User: The target is an OmpA-like domain-containing protein from Mycobacterium heckeshornense: MPLPTTHVFHHPFQPHPRGHRTLKQGGLIHREHPTHITVNGYSDNTGDDAVNVSLSDNRANSVADFLIAKGVTGDRITAKGMGAANPVAGNDTPEGRARNRRVEIVVS

The starting design is a 70-residue minibinder: EDIDPNEIKKITIFLPPEKDYGSGSYYTPAYIIIEADGKKYEAYAYLYVEYENGKYSYEIPRNLLPKEIQ

Structure prediction before any mutation:
């Protein structure tokens, strides 16, 4: 399934990307001395636990792959799906569940 | 004036539930919190998502405009 309109996705080779490479994931993070990047994926508590771990793991790895594509060295990244662990809000409201569906990128 | 990448300590990306699109690409709304230099910033964006070979690929927009929150 090729995507001919992936200019936002693959146009890092453009000679004039005005912030195409956001500074947050740009080349400076992977060029810092021994910084480590932990990417944790999380789900809300709805659905099967095994499915939630798989979903959150996919999210974490996708973000890690994006960082690697932007120049972060892969041996500095640990990515893991945590499923419904570590909720940051209650799962009994739609708003709380939305806050739990997240990816956290922690730089240490 | 922009957030210094070397000062970033944490980025949190909040996503809606996954959609079952099969193979293909789509935009997904995202709420983003950036913690840098002892400050917090918020941004709203649509991330470009490509699903292929069982994996999702995300791209954060180039014109993300974080707004400081306390």

Where does it sit?

Advisor: The binder's first strand pairs with the target's backbone from Arg101 to Val107, and its fourth strand lies against the target helix bearing Ser62 and Phe66. All structures and binding effects here are computed, not measured. Each candidate is made from, and compared with, the best design so far, called the reference.

User: Binder Leu64, in the fifth strand, has no lasting target contact. Is Leu64 to Ile predicted to bind better, worse or the same?

Advisor: Better, so it becomes the reference. Ile64 only grazes target Leu23, but the pose shifts and binder Tyr58 gains a backbone hydrogen bond to target Ser62. Beta-branched isoleucine may help by favoring the strand's shape.

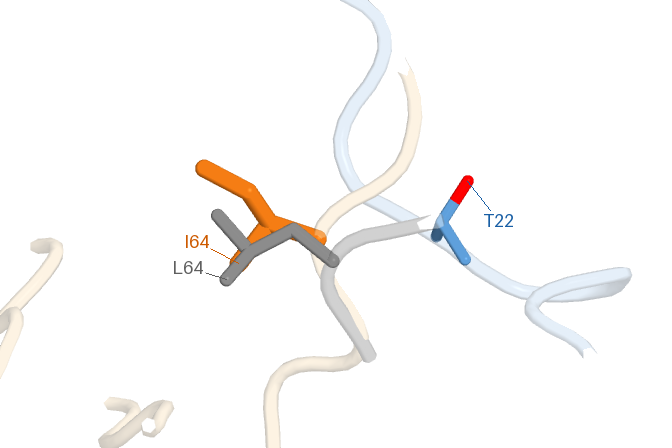
Leu64 (gray) to Ile (orange), with the old binder laid onto the new pose and target Thr22 in blue. In every panel, a dashed line is a polar contact in that particular model; the text goes by what most predictions agree on, which may be fewer bonds.

User: Binder Leu15 hydrogen-bonds through its backbone to target Arg101, and binder loop residue Arg62 lies near target Lys70. Is binding lost with Leu15 to Ile plus Arg62 to Glu?

Advisor: No, a gain is predicted, and both mutations carry forward. The pose shifts, Ile15 keeps the backbone pairing, and Glu62 forms a salt bridge with Lys70. Relieving charge repulsion plausibly helps, though neither mutation is tested alone.

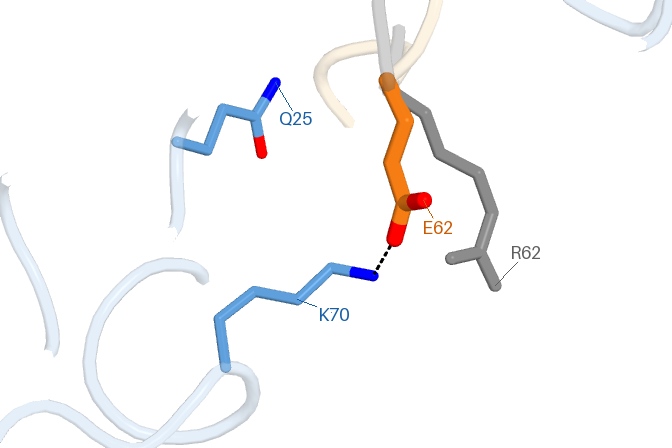
Arg62 to Glu, with target Gln25 and Lys70.

User: Binder loop residue Glu18 rests against target Leu55 and forms a salt bridge with target Arg59. My colleague thinks Glu18 to Asp weakens binding. Is that so?

Advisor: Yes, the prediction agrees. Asp18 keeps the salt bridge but loses Leu55, suggesting that glutamate's length matters alongside its charge.

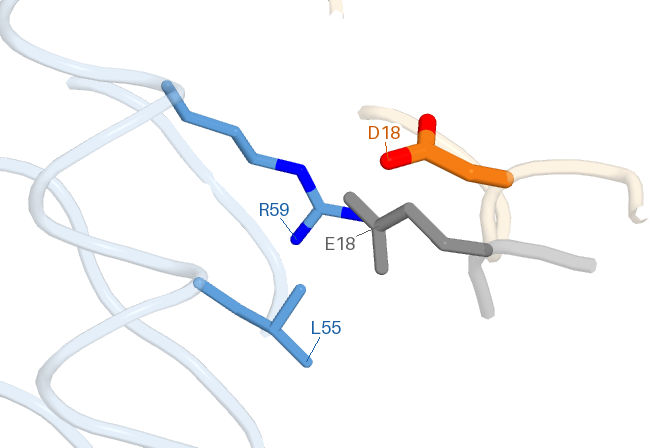
Glu18 to Asp, with target Leu55 and Arg59.

User: In that loop, Pro17 leans on target Arg101. Would Pro17 to Glu make a poorer binder?

Advisor: Yes, a poorer one is predicted. Glu17 hardly reaches Arg101, the pose moves, and binder Ile8 leaves target Leu28. Proline's rigidity probably helps position the loop.

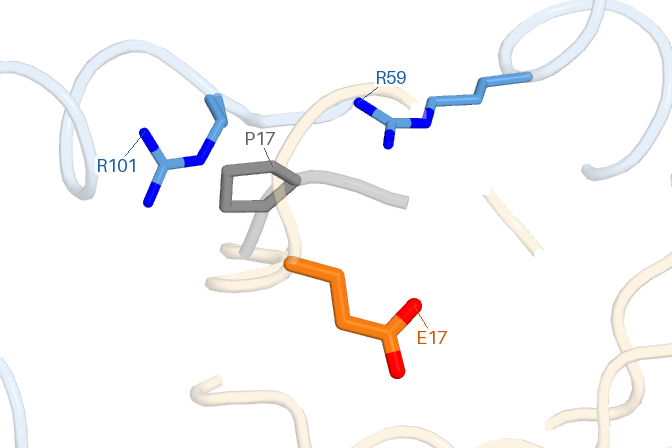
Pro17 to Glu, with target Arg59 and Arg101.

User: Binder Ile64 now packs against target Leu23 and pairs with its backbone, while binder Glu18 holds target Leu55 and Arg59. Is Glu18 to Val plus Ile64 to Trp better, worse or the same?

Advisor: Worse, as modelled. Val18 loses the salt bridge, and Trp64 abandons Leu23, merely brushing target His16. Either loss could be responsible.

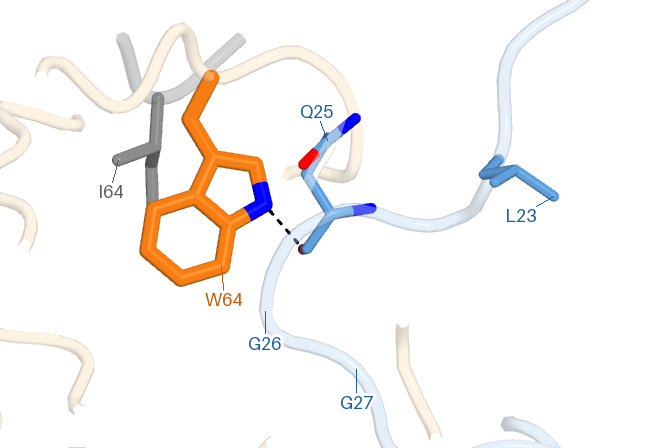
Ile64 to Trp, with target Leu23, Gln25, Gly26 and Gly27.

User: Binder Tyr58 lies against target Arg59 and Ser62, with a backbone hydrogen bond to the serine. Is binding lost with Tyr58 to Phe plus Glu18 to Leu, which replaces Arg59's salt-bridge partner?

Advisor: Yes, predicted binding declines. Phe58 keeps the packing without the hydrogen bond, and Leu18 scarcely meets Arg59. The missing salt bridge may matter, but the effects cannot be separated.

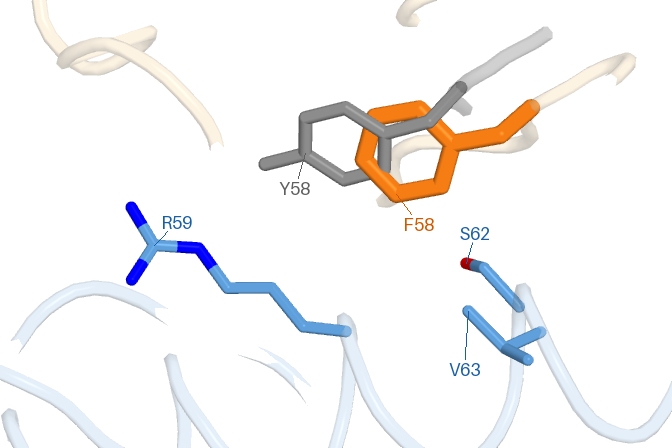
Tyr58 to Phe, with target Arg59, Ser62 and Val63.

User: Tyr56, in the binder's fourth strand, makes a backbone hydrogen bond to target Asn58. Does Tyr56 to Leu bind more poorly, as my colleague suspects?

Advisor: Yes, in the prediction. Leu56 packs against Asn58 and its backbone bonds to target Ser62, while binder Ile8 loses target Leu28. The local contacts don't readily explain the decline.

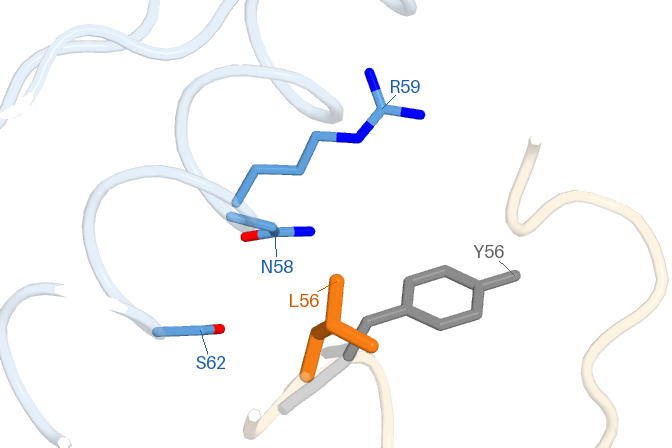
Tyr56 to Leu, with target Asn58, Arg59 and Ser62.

User: Tyr44, in the binder's third strand, just skims target Pro2. Suppose the mutation is Tyr44 to Ser. Is that a poorer binder?

Advisor: No, it is predicted to be about as good, and the reference stays. Ser44 has no steady target contact, so that light touch seems dispensable.

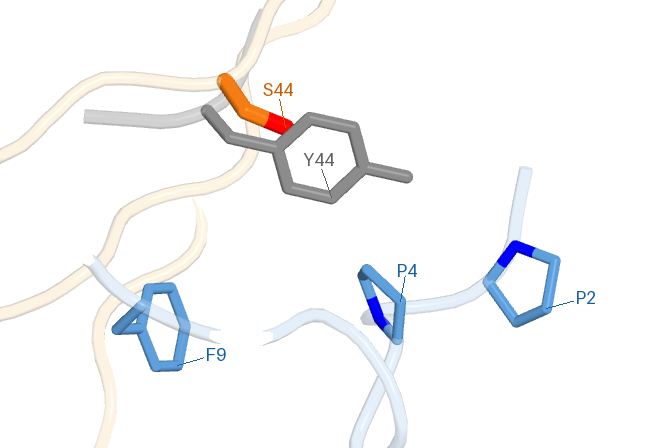
Tyr44 to Ser, with target Pro2, Pro4 and Phe9.

User: Pro66, in the binder's fifth strand, sits against target Thr22 and Leu23. How does Pro66 to Ala compare with the reference?

Advisor: It is predicted to bind better and becomes the reference. Ala66 pairs with target Arg21, backbone to backbone. Binder Glu1 and Ile3 pair likewise with Thr22, and binder Ile11 reaches Leu23. A small, uncharged residue with the backbone NH that proline lacks probably suits this strand.

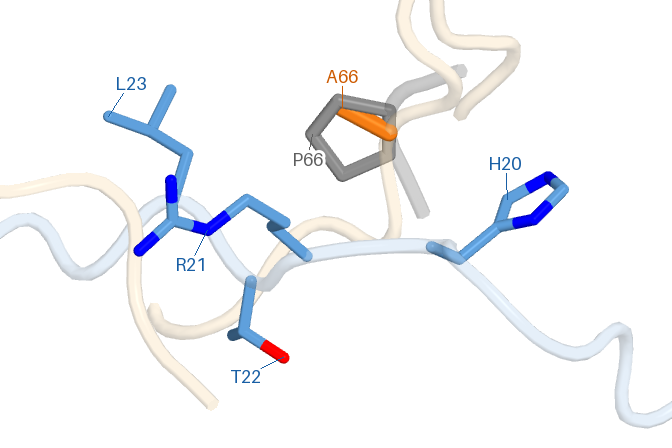
Pro66 to Ala, with target His20, Arg21, Thr22 and Leu23.

User: Tyr31, in the binder's second strand, covers target Leu3 and Pro4. Binder loop residue Ile60 touches target Phe66, and its backbone bonds to target Gln25. Is binding lost with Tyr31 to Gln plus Ile60 to Tyr?

Advisor: Yes, computed binding falls. Gln31 loses its target contacts, Tyr60 keeps only Phe66, and binder Glu59 slips off that ring. Either mutation could be disrupting the fit.

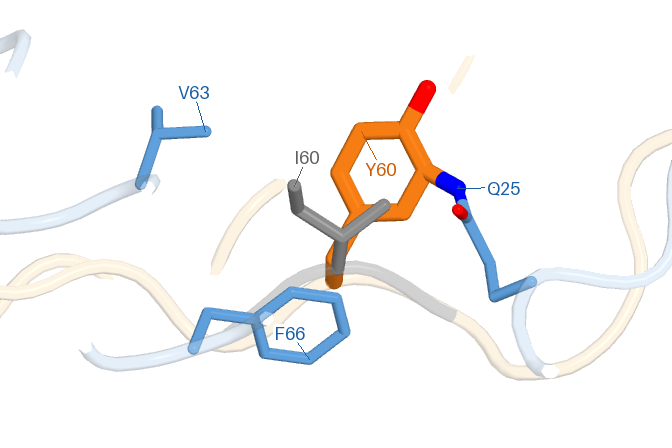
Ile60 to Tyr, with target Gln25, Val63 and Phe66.

User: Thr12, in the binder's first strand, touches target Arg102, and binder Ala66 pairs with target Arg21. My colleague expects weaker binding from Thr12 to Phe plus Ala66 to Leu. Do you agree?

Advisor: Yes, that is the prediction. Phe12 moves onto target Glu104, and Leu66 adds contacts with target His20 and Leu23. However, binder Pro5, Asn6 and Ile8 lose backbone bonds to target Arg31. Added bulk at either position may cost contacts elsewhere.

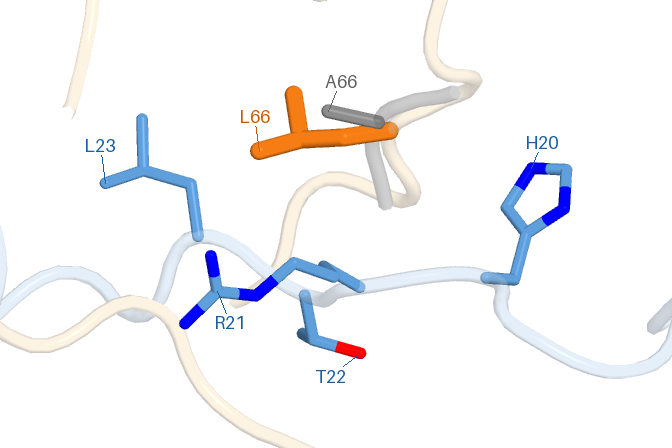
Ala66 to Leu, with target His20, Arg21, Thr22 and Leu23.

User: Suppose the binder carries Tyr58 to Asn, replacing the ring against target Arg59 and Ser62. Is it poorer?

Advisor: Yes, far poorer in the model. The new asparagine hydrogen-bonds to Ser62, but the packing disappears. Polar contacts apparently cannot replace a broad ring against this helix.

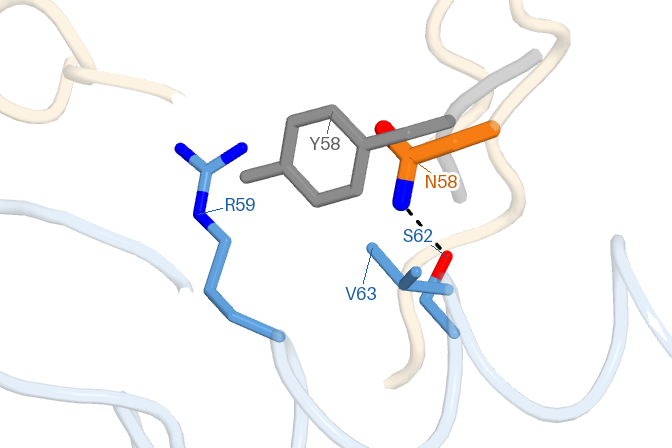
Tyr58 to Asn, with target Arg59, Ser62 and Val63.

User: Leu65, in the binder's fifth strand, rests on target His20. Is Leu65 to Lys better, worse or the same?

Advisor: About the same by prediction, so leucine stays. Lys65 only brushes target His16, Arg21 and Thr22, suggesting that the His20 packing contributes little.

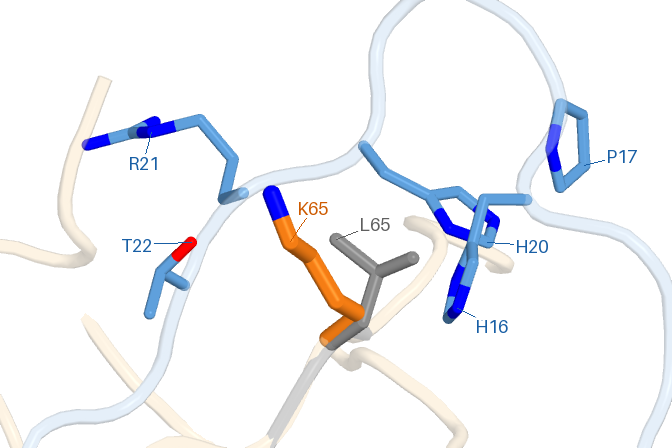
Leu65 to Lys, with target His16, His20, Arg21 and Thr22.

User: Is binding lost with Ala66 to Asp, where the binder's backbone pairs with target Arg21?

Advisor: Yes, predicted binding drops sharply. Asp66 has no stable target contact, the pose shifts, and binder Glu1 and Ile3 unpair from target Thr22. Aspartate, charged and a poor strand former, may unsettle this whole patch.

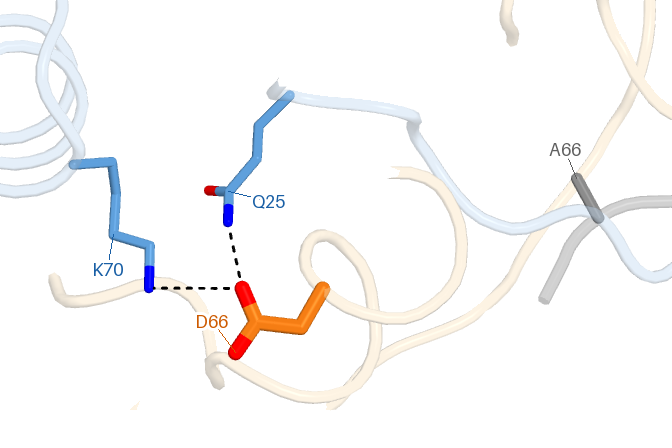
Ala66 to Asp, with the old binder laid onto the new pose and target Gln25 and Lys70 shown.

User: Binder Tyr56 still makes its backbone bond to target Asn58. Is my colleague right that Tyr56 to Phe binds more poorly?

Advisor: No, predicted binding is comparable, and tyrosine stays. Phe56 keeps that bond. Given the decline with leucine, the ring seems to matter more than the hydroxyl.

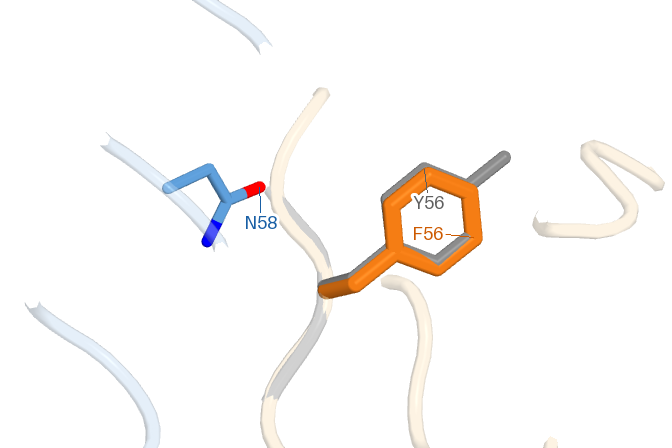
Tyr56 to Phe, with target Asn58.

User: Glu59, in the binder's fourth strand, lies against target Phe66. Would Glu59 to Ser make a poorer binder?

Advisor: No, it is expected to do about as well, leaving the reference unchanged. Ser59 still touches Phe66, so neither length nor charge appears essential.

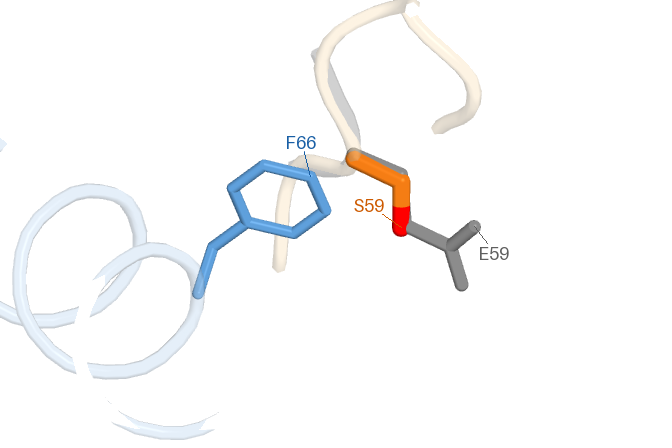
Glu59 to Ser, with target Phe66.

User: Binder Ile60 contacts target Phe66 and, through its backbone, target Gln25. Is Ile60 to Asn better, worse or the same?

Advisor: Far worse, as computed. Asn60 touches both and hydrogen-bonds to Gln25, but binder Glu59 loses Phe66 and binder Tyr56 loses its bond to target Asn58. A polar amide is probably a poor substitute for hydrocarbon beside Phe66.

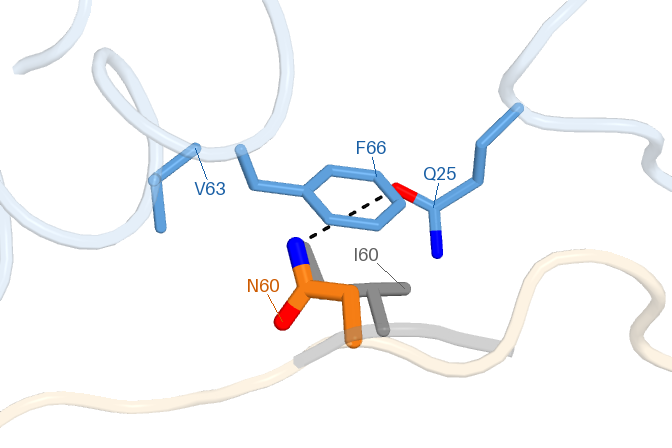
Ile60 to Asn, with target Gln25, Val63 and Phe66.

User: Binder Ile64 has both packing and backbone pairing with target Leu23. Is binding lost with Ile64 to Tyr?

Advisor: Yes, modelled binding declines. Tyr64 keeps both contacts, but binder Ile11 loses Leu23 and binder Ile60 loses its bond to target Gln25. The larger ring may displace its neighbors.

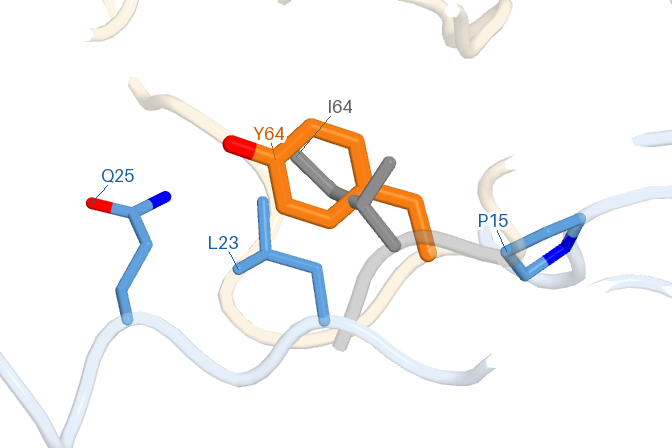
Ile64 to Tyr, with target Pro15, Leu23 and Gln25.

User: Ile34, in the binder's second strand, also touches target Leu23. My colleague thinks Ile34 to Tyr weakens binding. Does it?

Advisor: Yes, according to the prediction. Tyr34 still meets Leu23 and binder Ile8 joins it, but binder Ile11 and Ile64 lose their packing there. Crowding is a likely cause.

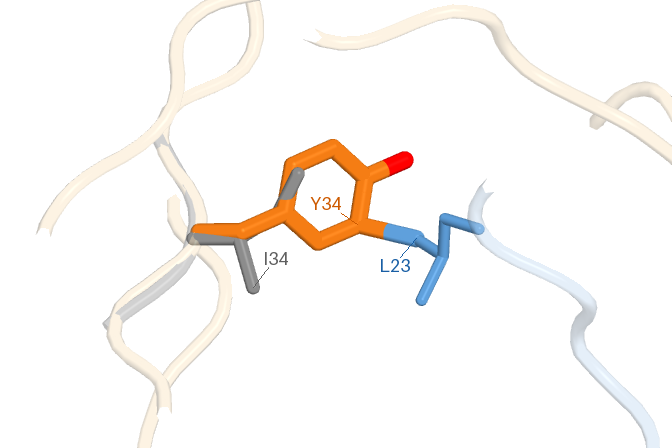
Ile34 to Tyr, with target Leu23.

User: Which candidate is best overall?

Advisor: The one combining Leu15 to Ile, Arg62 to Glu, Leu64 to Ile and Pro66 to Ala. It is predicted to bind far better than the start, with a confidently modelled interface.

Its sequence is: EDIDPNEIKKITIFIPPEKDYGSGSYYTPAYIIIEADGKKYEAYAYLYVEYENGKYSYEIPENILAKEIQ

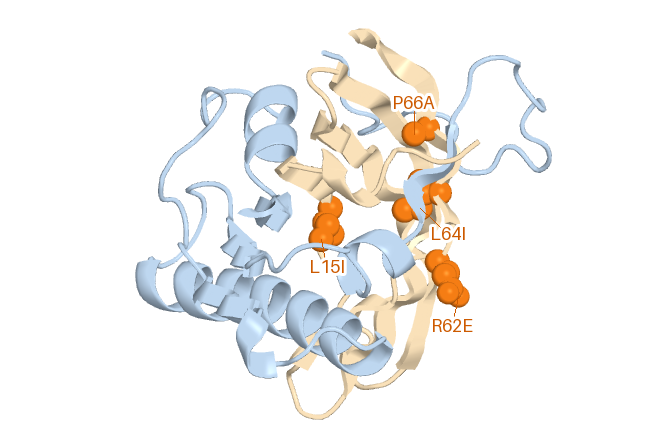
The final complex, with the target pale blue, the binder pale orange and side chains that differ from the start as orange spheres.

User: What does this target want from a binder?

Advisor: The predictions favor backbone pairing along two target stretches, Arg101 to Val107 and Arg21 to Leu23. At the latter, they prefer small, neutral alanine at binder position 66 and isoleucines at 34 and 64, gathered with binder Ile11 around target Leu23.

Along the target helix, they favor aromatic rings at binder positions 56 and 58, hydrophobic isoleucine at 60 against target Phe66, and glutamate at 18 reaching target Arg59, with proline before it. Binder Ile15 and Glu62 are supported only as a pair, and the latter's salt bridge is absent from the final model. Binder positions 44, 59 and 65 tolerate the polar replacements tried.

The predictions argue against tyrosine at binder positions 34 and 64, and most strongly against asparagine at 58 or 60 and aspartate at 66.